Mutating a nanobody against a Lactococcus bacteriocin immunity protein

The target was a bacteriocin immunity protein from Lactococcus, or possibly one domain of it. The site was a largely helical surface with exposed tyrosines and a methionine among polar and charged residues. All structures and binding outcomes here were computed, and none came from a measurement.

Target sequence: MDDKSKELYNMLDSAYNDPEIKGEKELTDLILSAADKLEKECDYVAVISDLSRGISKYYMSHKILPEKMGNIYDYIKPDVAHHQLDSKLLRDQAVASGLMASSYIF

Starting nanobody: EVQLVESGGGLVQTGGSLRLSCTASGSISSFFLMGWYRQVPGTQYELVAGIFSAGIAVYEDSVKGRFTISRDNAKNTLYLQMNSLKPEDTGMYYCAGHYLHTGYESWGQGTQVTVSS

Predicted starting complex, target first:
């Protein structure tokens, strides 16, 4: 794993063990899926895009976000935004979203 | 504290279009979520459309396909393009920004949208 992936993995591990998150199956499933993909050296951009989408979905459904999930969001945000510049038009036009649980690439 | 000012509201007939603008006194990229909320007198505020700082947009079911949220970070401006307007879209529209870690919110003063039959 490169340095970005190692740091993200450590943040995911810390969040998984956090008492505020441990009872939230939606978040623990999201964390485990991302950590597994990082261990398997899956595409980093795909992992952080899925994380960003899952965190946004959770917030829209619950109107709260545990602090460590917010820290993960802040960590991945610059790279999600950077890599989505060329695909932003597609996501804004092609992928319908507006319901709390629903967002996809335009 | 970032200040938000809405503009672009007005009176329009059913089927018409309006574009709302929300200009910020500072960087809008620091908000976790920016959005447009509306209030019909006697009701609660509802999120009409929002955009997360990483780029994902969300919409209330009743406006999907008719409204489009967008932003221009260079101009610190959030937009709401409203097409195919209906009388039930009538209300006061507020621009709001939500910070993640501090819990602070910034709200504009609102702009009135009135859709006549």
């Amino acid at each position: 794993m490169d340095d970005k992936s190692k740091e993200l993995y450590n943040m995911l591990d810390s969040a998984y063990n956090d008492p505020e998150i441990k009872g939230e199956k939606e978040l623990t499933d999201l964390i485990l899926s991302a950590a597994d993909k990082l261990e398997k050296e899956c595409d980093y951009v795909a992992v952080i895009s899925d994380l960003s989408r899952g965190i946004s979905k959770y917030y829209m459904s619950h109107k709260i976000l545990p602090e460590k999930m917010g820290n993960i969001y802040d960590y991945i945000k610059p790279d999600v935004a950077h890599h989505q510049l060329d695909s932003k038009l597609l996501r804004d036009q092609a992928v319908a979203s507006g319901l709390m649980a629903s967002s996809y690439i335009f | 504290e970032v200040q938000l000012v809405e503009s672009g509201g007005g009176l329009v007939q059913t089927g018409g279009s309006l574009r709302l603008s929300c200009t910020a006194s500072g960087s809008i990229s620091s908000f976790f979520l920016m959005g447009w909320y509306r209030q019909v007198p006697g009701t609660q505020y509802e999120l009409v459309a929002g955009i997360f700082s990483a780029g994902i947009a969300v919409y209330e079911d009743s406006v999907k396909g008719r409204f489009t949220i967008s932003r221009d970070n260079a101009k610190n401006t959030l937009y709401l393009q409203m097409n195919s307007l209906k009388p039930e879209d009538t209300g006061m529209y507020y621009c709001a920004g939500h910070y993640l870690h501090t819990g602070y919110e910034s709200w504009g003063q609102g702009t009135q949208v009135t859709v006549s039959s």

Numbering runs sequentially along each chain, without an antibody scheme. In the starting model, the binder's CDR1 residues Phe32 and Leu33 lay against target Tyr59, with Phe32 also reaching Tyr73. In CDR2, Phe52 covered target Ser56, Tyr59 and Met60, Ala54 met Tyr73 and Val80, and Ile56 met Ser52 and Arg53. Binder Leu47 and Val58 rested on target Met60. In CDR3, Leu100 and His101 sat over target Gly70, with the histidine hydrogen bonded to Asp74. Each candidate was made from, and compared with, the best design so far, which I call the template.

The first candidate put alanine in place of Gly55 and phenylalanine in place of Tyr59 on the binder; predicted affinity decreased relative to the template. Neither CDR2 position had a steady target contact before or after, although the binder shifted. The contacts did not explain the loss, and both mutations were dropped.

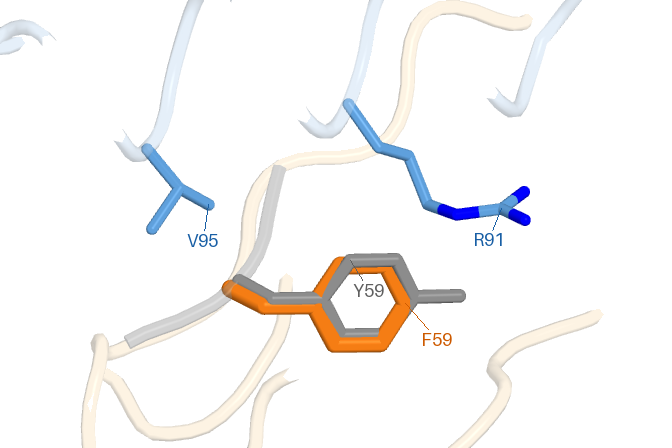
Phenylalanine (orange) in place of binder Tyr59 (gray), with target Arg91 and Val95 (blue) and the old binder laid onto the new pose. Each close-up shows one of several predicted models, with close polar atoms joined by dashes; the description keeps to bonds found in a majority of the models.

With valine in place of Met34 and isoleucine in place of Ala57, the prediction was that binding would probably be improved. Position 34 in CDR1 made no steady contact either way, the CDR2 isoleucine only grazed target Ala101, and binder Val58 lost its contact with target Met60. The branched side chains may have steadied the loops, but neither could be credited alone. This became the template.

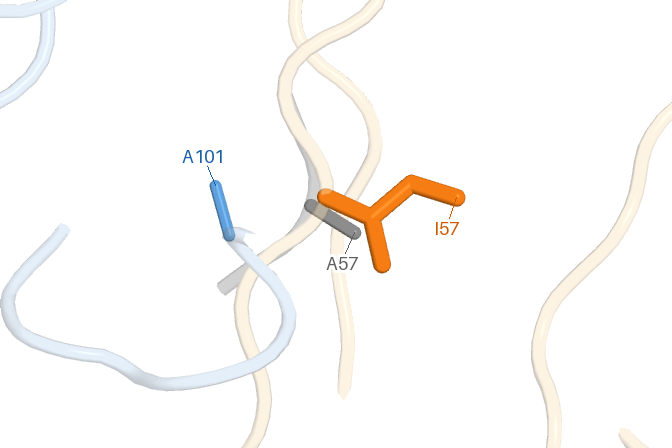
Isoleucine in place of binder Ala57, with target Ala101.

If I had to sum up the prediction for tryptophan in place of Ala54 in a word, it'd be worse. This CDR2 alanine had fitted against target Tyr73 and Val80, with its backbone hydrogen bonded to Tyr73. Tryptophan added contacts with target Ser52, Ile55, Ile76 and Lys77 and a hydrogen bond to Ser56, but the binder moved and the backbone bond disappeared. Binder Ser53 bonded to Tyr73 instead, which apparently did not make up for the disturbed fit.

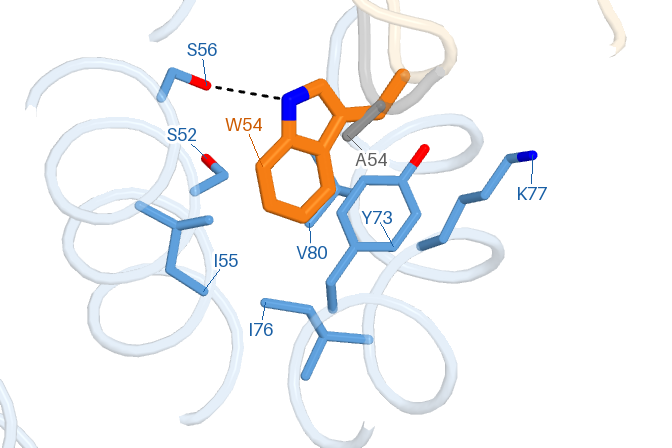
Tryptophan in place of binder Ala54, with target Ser52, Ile55, Ser56, Tyr73, Ile76, Lys77 and Val80.

With valine in place of Ile56, modelled binding came out stronger than for the template. There, the CDR2 isoleucine had only brushed target Ser52 and Ser56. Valine, one carbon smaller, settled against target Arg53 and Ser56, and binder Val58 regained target Met60. Trimming the side chain probably let the loop sit closer, and the mutation was kept.

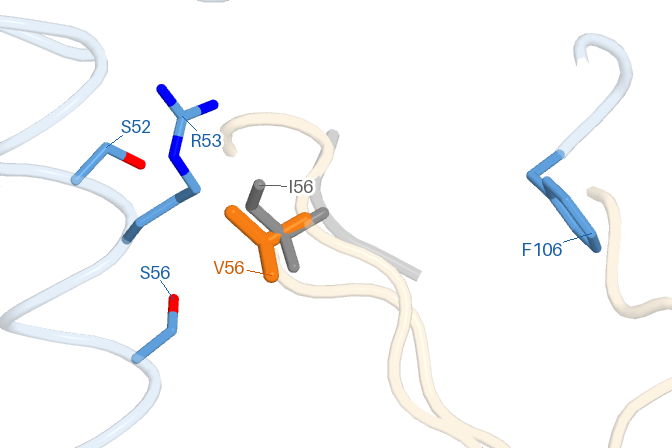
Valine in place of binder Ile56, with target Ser52, Arg53, Ser56 and Phe106.

The next candidate carried tyrosine in place of His101; computed affinity fell below the template's. In the template, this CDR3 histidine had hydrogen bonded to target Glu67 and Asp74. Tyrosine kept a bond to Asp74 and added bonds to Asn71 and the backbone around Gly70, but lost Glu67. The compact imidazole may simply have suited this acidic patch better.

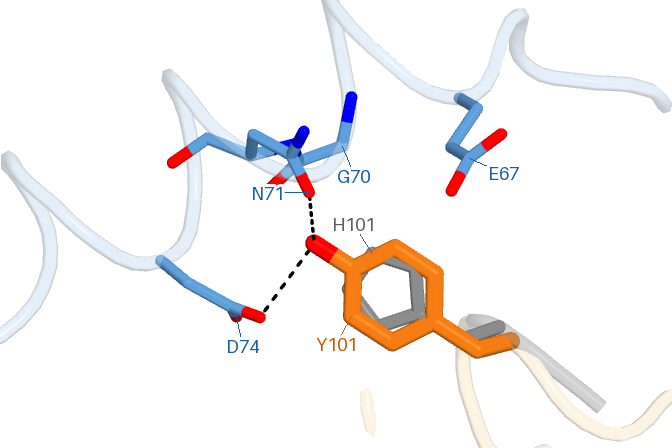
Tyrosine in place of binder His101, with target Glu67, Gly70, Asn71 and Asp74.

If alanine were put in place of Ser29 and asparagine in place of Gly55, binding would be expected to suffer badly. Position 29 in CDR1 lost a faint contact with target Lys77, while the CDR2 asparagine skimmed Ala81 as well as the Gln84 that glycine had grazed. Such marginal contacts did not account for so large a drop.

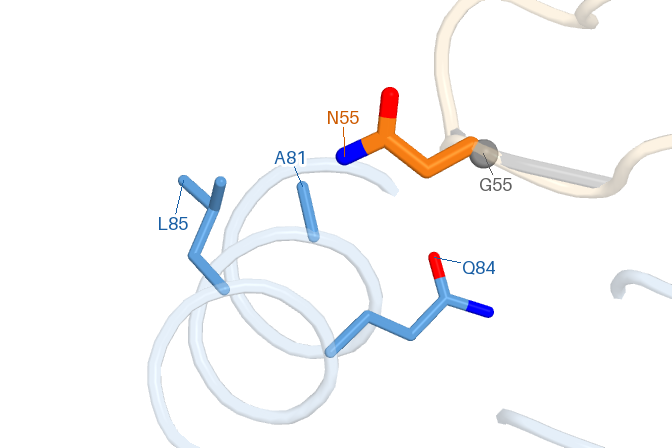
Asparagine in place of binder Gly55, with target Ala81, Gln84 and Leu85.

Proline in place of Ala54 was, in short, predicted to be far worse. Alanine had nestled against target Tyr73, Lys77 and Val80, whereas this candidate could not be placed reliably on the target. Proline restricts the backbone and lacks an amide hydrogen, so it plausibly disrupted the geometry behind the hydrogen bond to Tyr73.

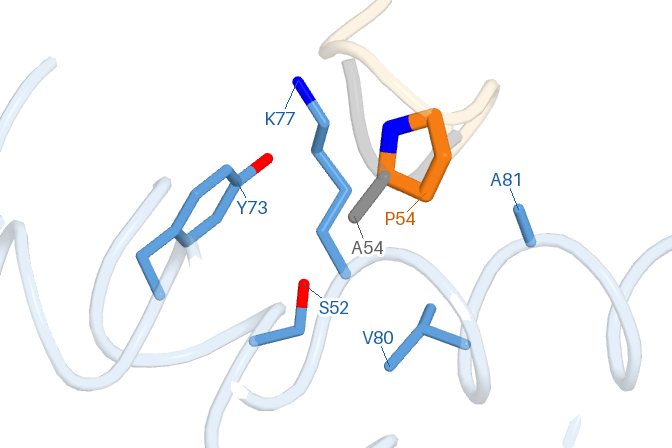
Proline in place of binder Ala54, with target Ser52, Tyr73, Lys77, Val80 and Ala81.

With glutamate in place of Ser29 and valine in place of Ser53, predicted binding came out much weaker than for the template. Glutamate lost the serine's light touch on target Lys77 and formed no steady salt bridge. In CDR2, valine pressed on target Tyr73 and Lys77, which Ser53 had only brushed. Crowding there was one possible cause, but the mutations were not separated.

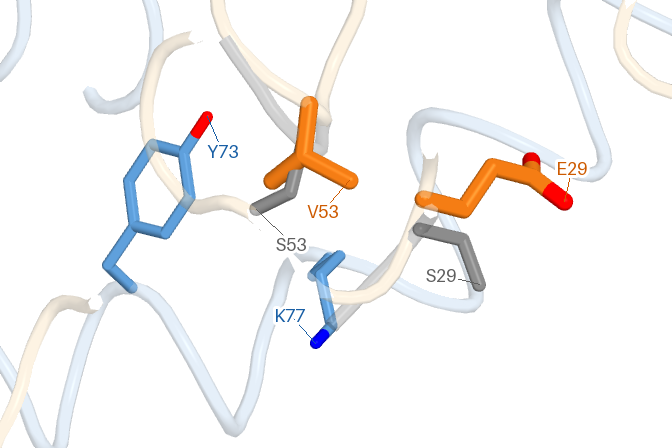
Valine in place of binder Ser53 and glutamate in place of Ser29, with target Tyr73 and Lys77.

Another candidate put valine in place of His98; predicted affinity increased relative to the template. Both residues made only glancing contact from CDR3 to target Tyr59, so the contacts offered no explanation. A compact, beta-branched side chain may have supported the base of the loop. Val98 was carried forward.

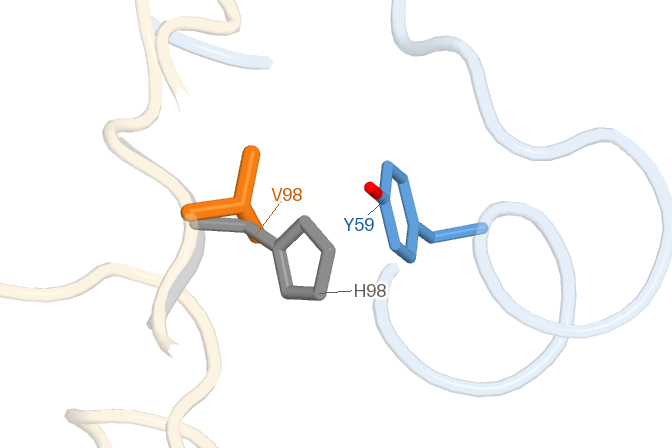
Valine in place of binder His98, with target Tyr59.

With isoleucine in place of Leu100, the model suggested that binding would be essentially untouched. This CDR3 position still lay on target Gly70 and Tyr73 and added Leu65, while a shift brought binder Phe32 against target Ile55. The two hydrophobic isomers seemed to do the same job, and the template kept leucine.

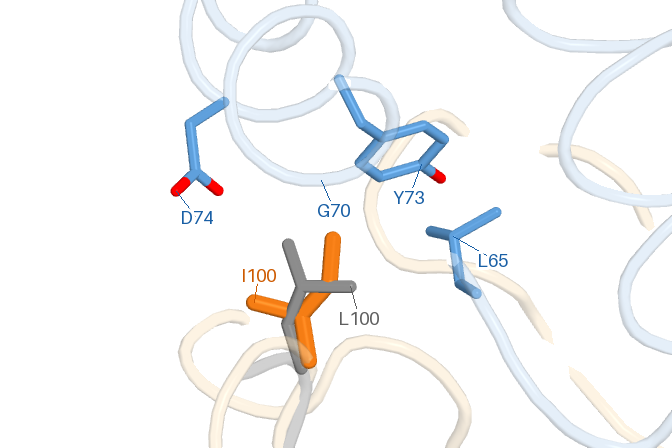
Isoleucine in place of binder Leu100, with target Leu65, Gly70, Tyr73 and Asp74.

For asparagine in place of Ser53, my one-word summary of the prediction would be worse. Serine had only lightly met target Tyr73 and Lys77. Asparagine leaned on Lys77 and made a backbone hydrogen bond to Tyr73, but the binder shifted. As with valine earlier, there may have been too little room for a larger residue.

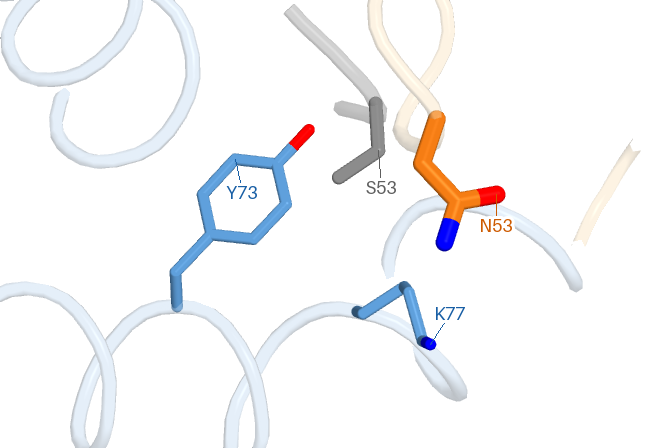
Asparagine in place of binder Ser53, with target Tyr73 and Lys77.

With aspartate in place of His101, computed binding came out far weaker than for the template. Histidine had rested on target Gly70 and Asn71 and hydrogen bonded to Asp74. Aspartate gave up those contacts and set a negative charge beside Asp74, and the binder moved. Repulsion between the carboxylates likely compounded the loss of the histidine's fit.

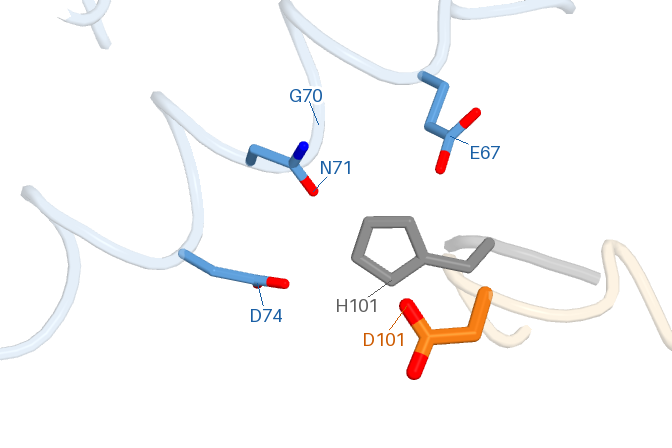
Aspartate in place of binder His101, with target Glu67, Gly70, Asn71 and Asp74.

A further candidate combined threonine in place of Gly55 with serine in place of His101; predicted affinity dropped steeply. No trustworthy bound arrangement emerged. Serine may have been too short to reach target Asp74 as histidine had, and threonine may have strained CDR2 near target Gln84, but their effects could not be told apart.

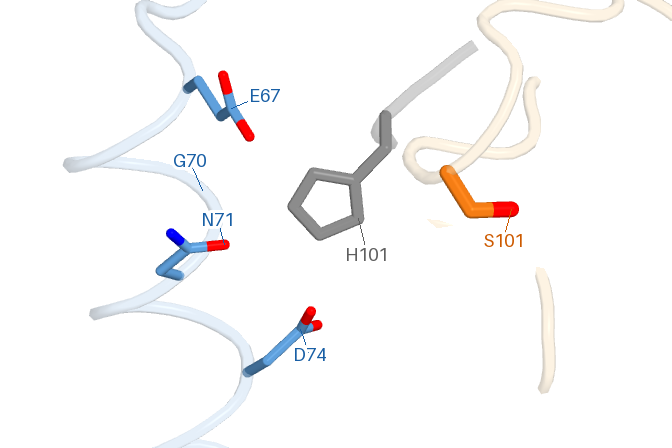
Serine in place of binder His101, laid onto the template's pose, with target Glu67, Gly70, Asn71 and Asp74.

If serine alone were put in place of Gly55, binding would, by prediction, be severely compromised. Serine made fuller contact with target Gln84 than glycine had, so lost contact was not the explanation. Every candidate that replaced this glycine had fared worse, and this one isolated the position. I inferred that the turn needed backbone angles or a close approach that only glycine allowed.

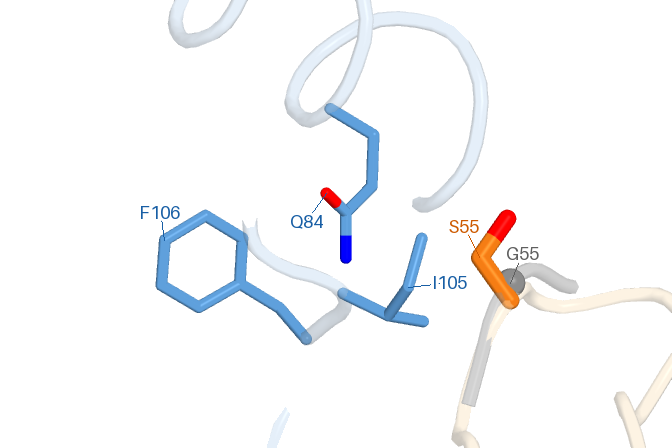
Serine in place of binder Gly55, with target Gln84, Ile105 and Phe106.

Summed up briefly, proline in place of Leu33 was computed to be much worse. The CDR1 leucine had lain against target Tyr59, and with proline the model found no convincing way to seat the binder. The mutation probably both removed hydrophobic cover from the ring and distorted the binder's backbone.

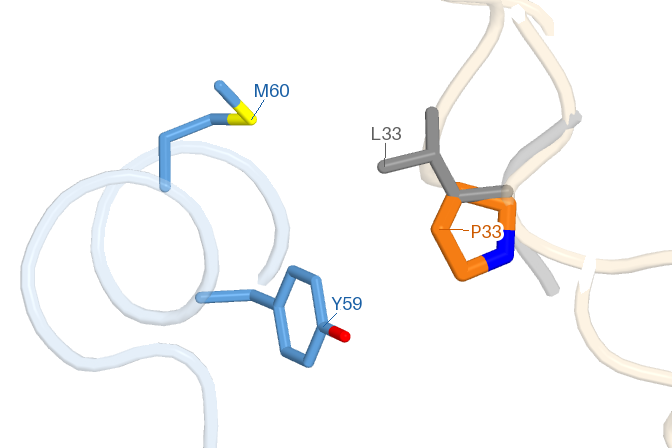
Proline in place of binder Leu33, laid onto the template's pose, with target Tyr59 and Met60.

With leucine in place of Val98, modelled binding came out much weaker than for the template. Leucine bore directly on target Tyr59, which valine had only grazed, and the binder shifted. Since valine also outdid histidine, longer side chains may have crowded this spot or supported CDR3 less well.

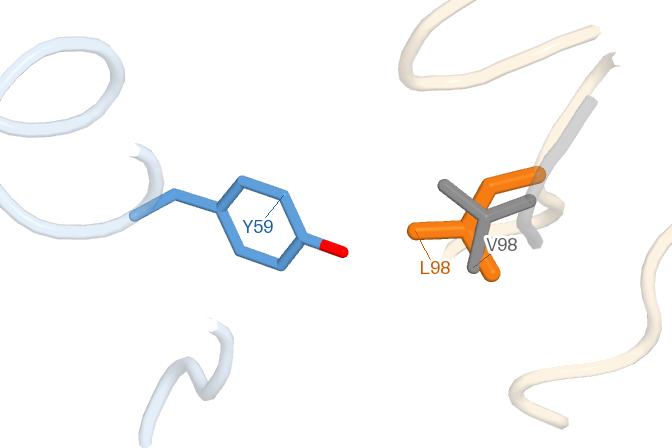
Leucine in place of binder Val98, with target Tyr59.

The next candidate had arginine in place of Ser29; predicted affinity roughly matched the template's. The binder shifted, but arginine, like serine, only skimmed target Lys77. This CDR1 position seemed peripheral enough to accept a long, positive side chain without benefit, and serine stayed.

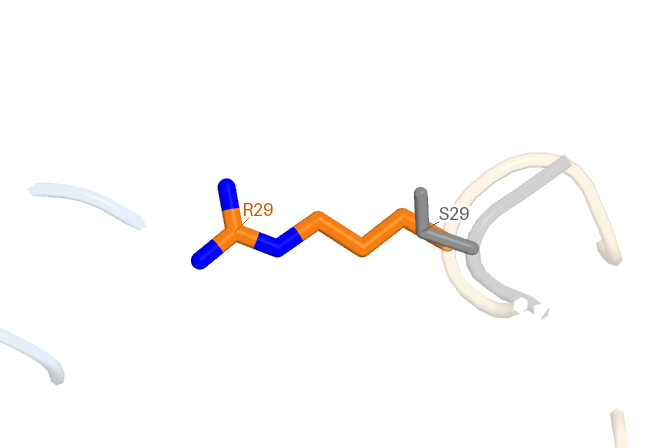
Arginine in place of binder Ser29, with no target residue close enough to draw.

For leucine in place of Phe32 together with methionine in place of Ala54, the prediction in a word was worse. Leucine kept the CDR1 contacts with target Tyr59 and Tyr73. Methionine retained alanine's contacts, reached target Ser52 and Ile76, and added a backbone hydrogen bond to Gln84. The binder shifted, gaining contacts through its Ser29, Ser53 and Val98. Either the lost aromatic ring or the bulk at position 54 could have outweighed those additions.

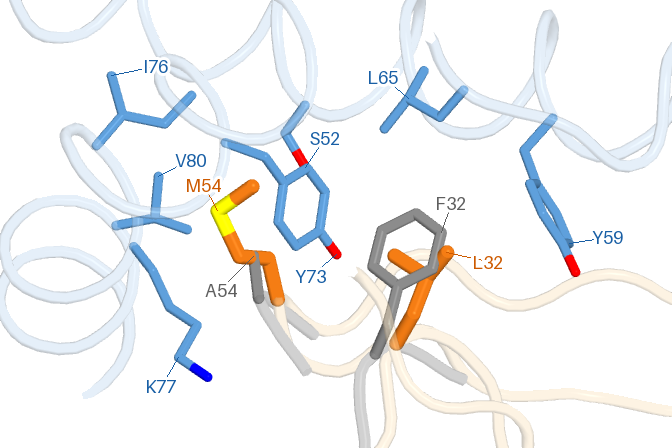
Methionine in place of binder Ala54 and leucine in place of Phe32, with target residues including Tyr59, Tyr73, Lys77 and Val80.

The best design overall carried valine in place of Met34, Ile56 and His98, and isoleucine in place of Ala57. It was predicted to bind far better than the starting nanobody, with a confidently modelled interface.

Final sequence: EVQLVESGGGLVQTGGSLRLSCTASGSISSFFLVGWYRQVPGTQYELVAGIFSAGVIVYEDSVKGRFTISRDNAKNTLYLQMNSLKPEDTGMYYCAGVYLHTGYESWGQGTQVTVSS

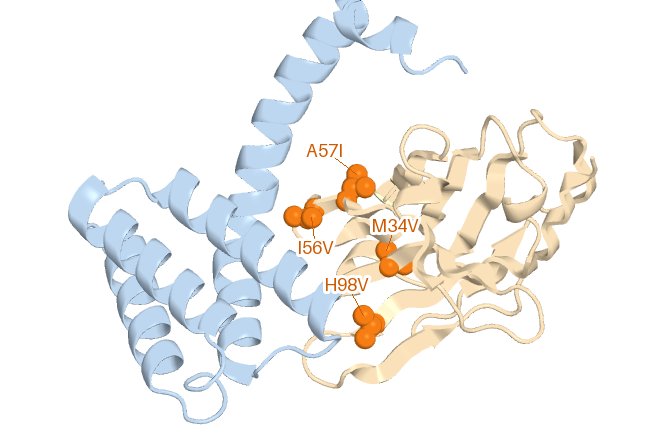
The final complex, with the target pale blue, the binder pale orange and the side chains that differ from the start as orange spheres.

The predictions favored hydrophobic cover for target Tyr59, Met60 and Tyr73, supplied by the binder's aromatic Phe32 and Phe52 and aliphatic Leu33, Leu47 and Val58, with leucine or isoleucine at position 100. In CDR2 they favored small residues: Ser53, Ala54 with its backbone bonded to target Tyr73, Gly55, and Val56 against target Arg53 and Ser56. In CDR3 they preferred valine at 98 and histidine at 101, hydrogen bonded to target Asp74. Binder Val34 and Ile57 were favored as a pair despite making little contact.

The same predictions argued against proline at binder positions 33 and 54, replacing Gly55, a negative charge facing target Asp74, and extra bulk at binder positions 53, 54 and 98. Larger side chains often added contacts while predicted binding fell, so on this surface a close fit appeared to matter more than reach.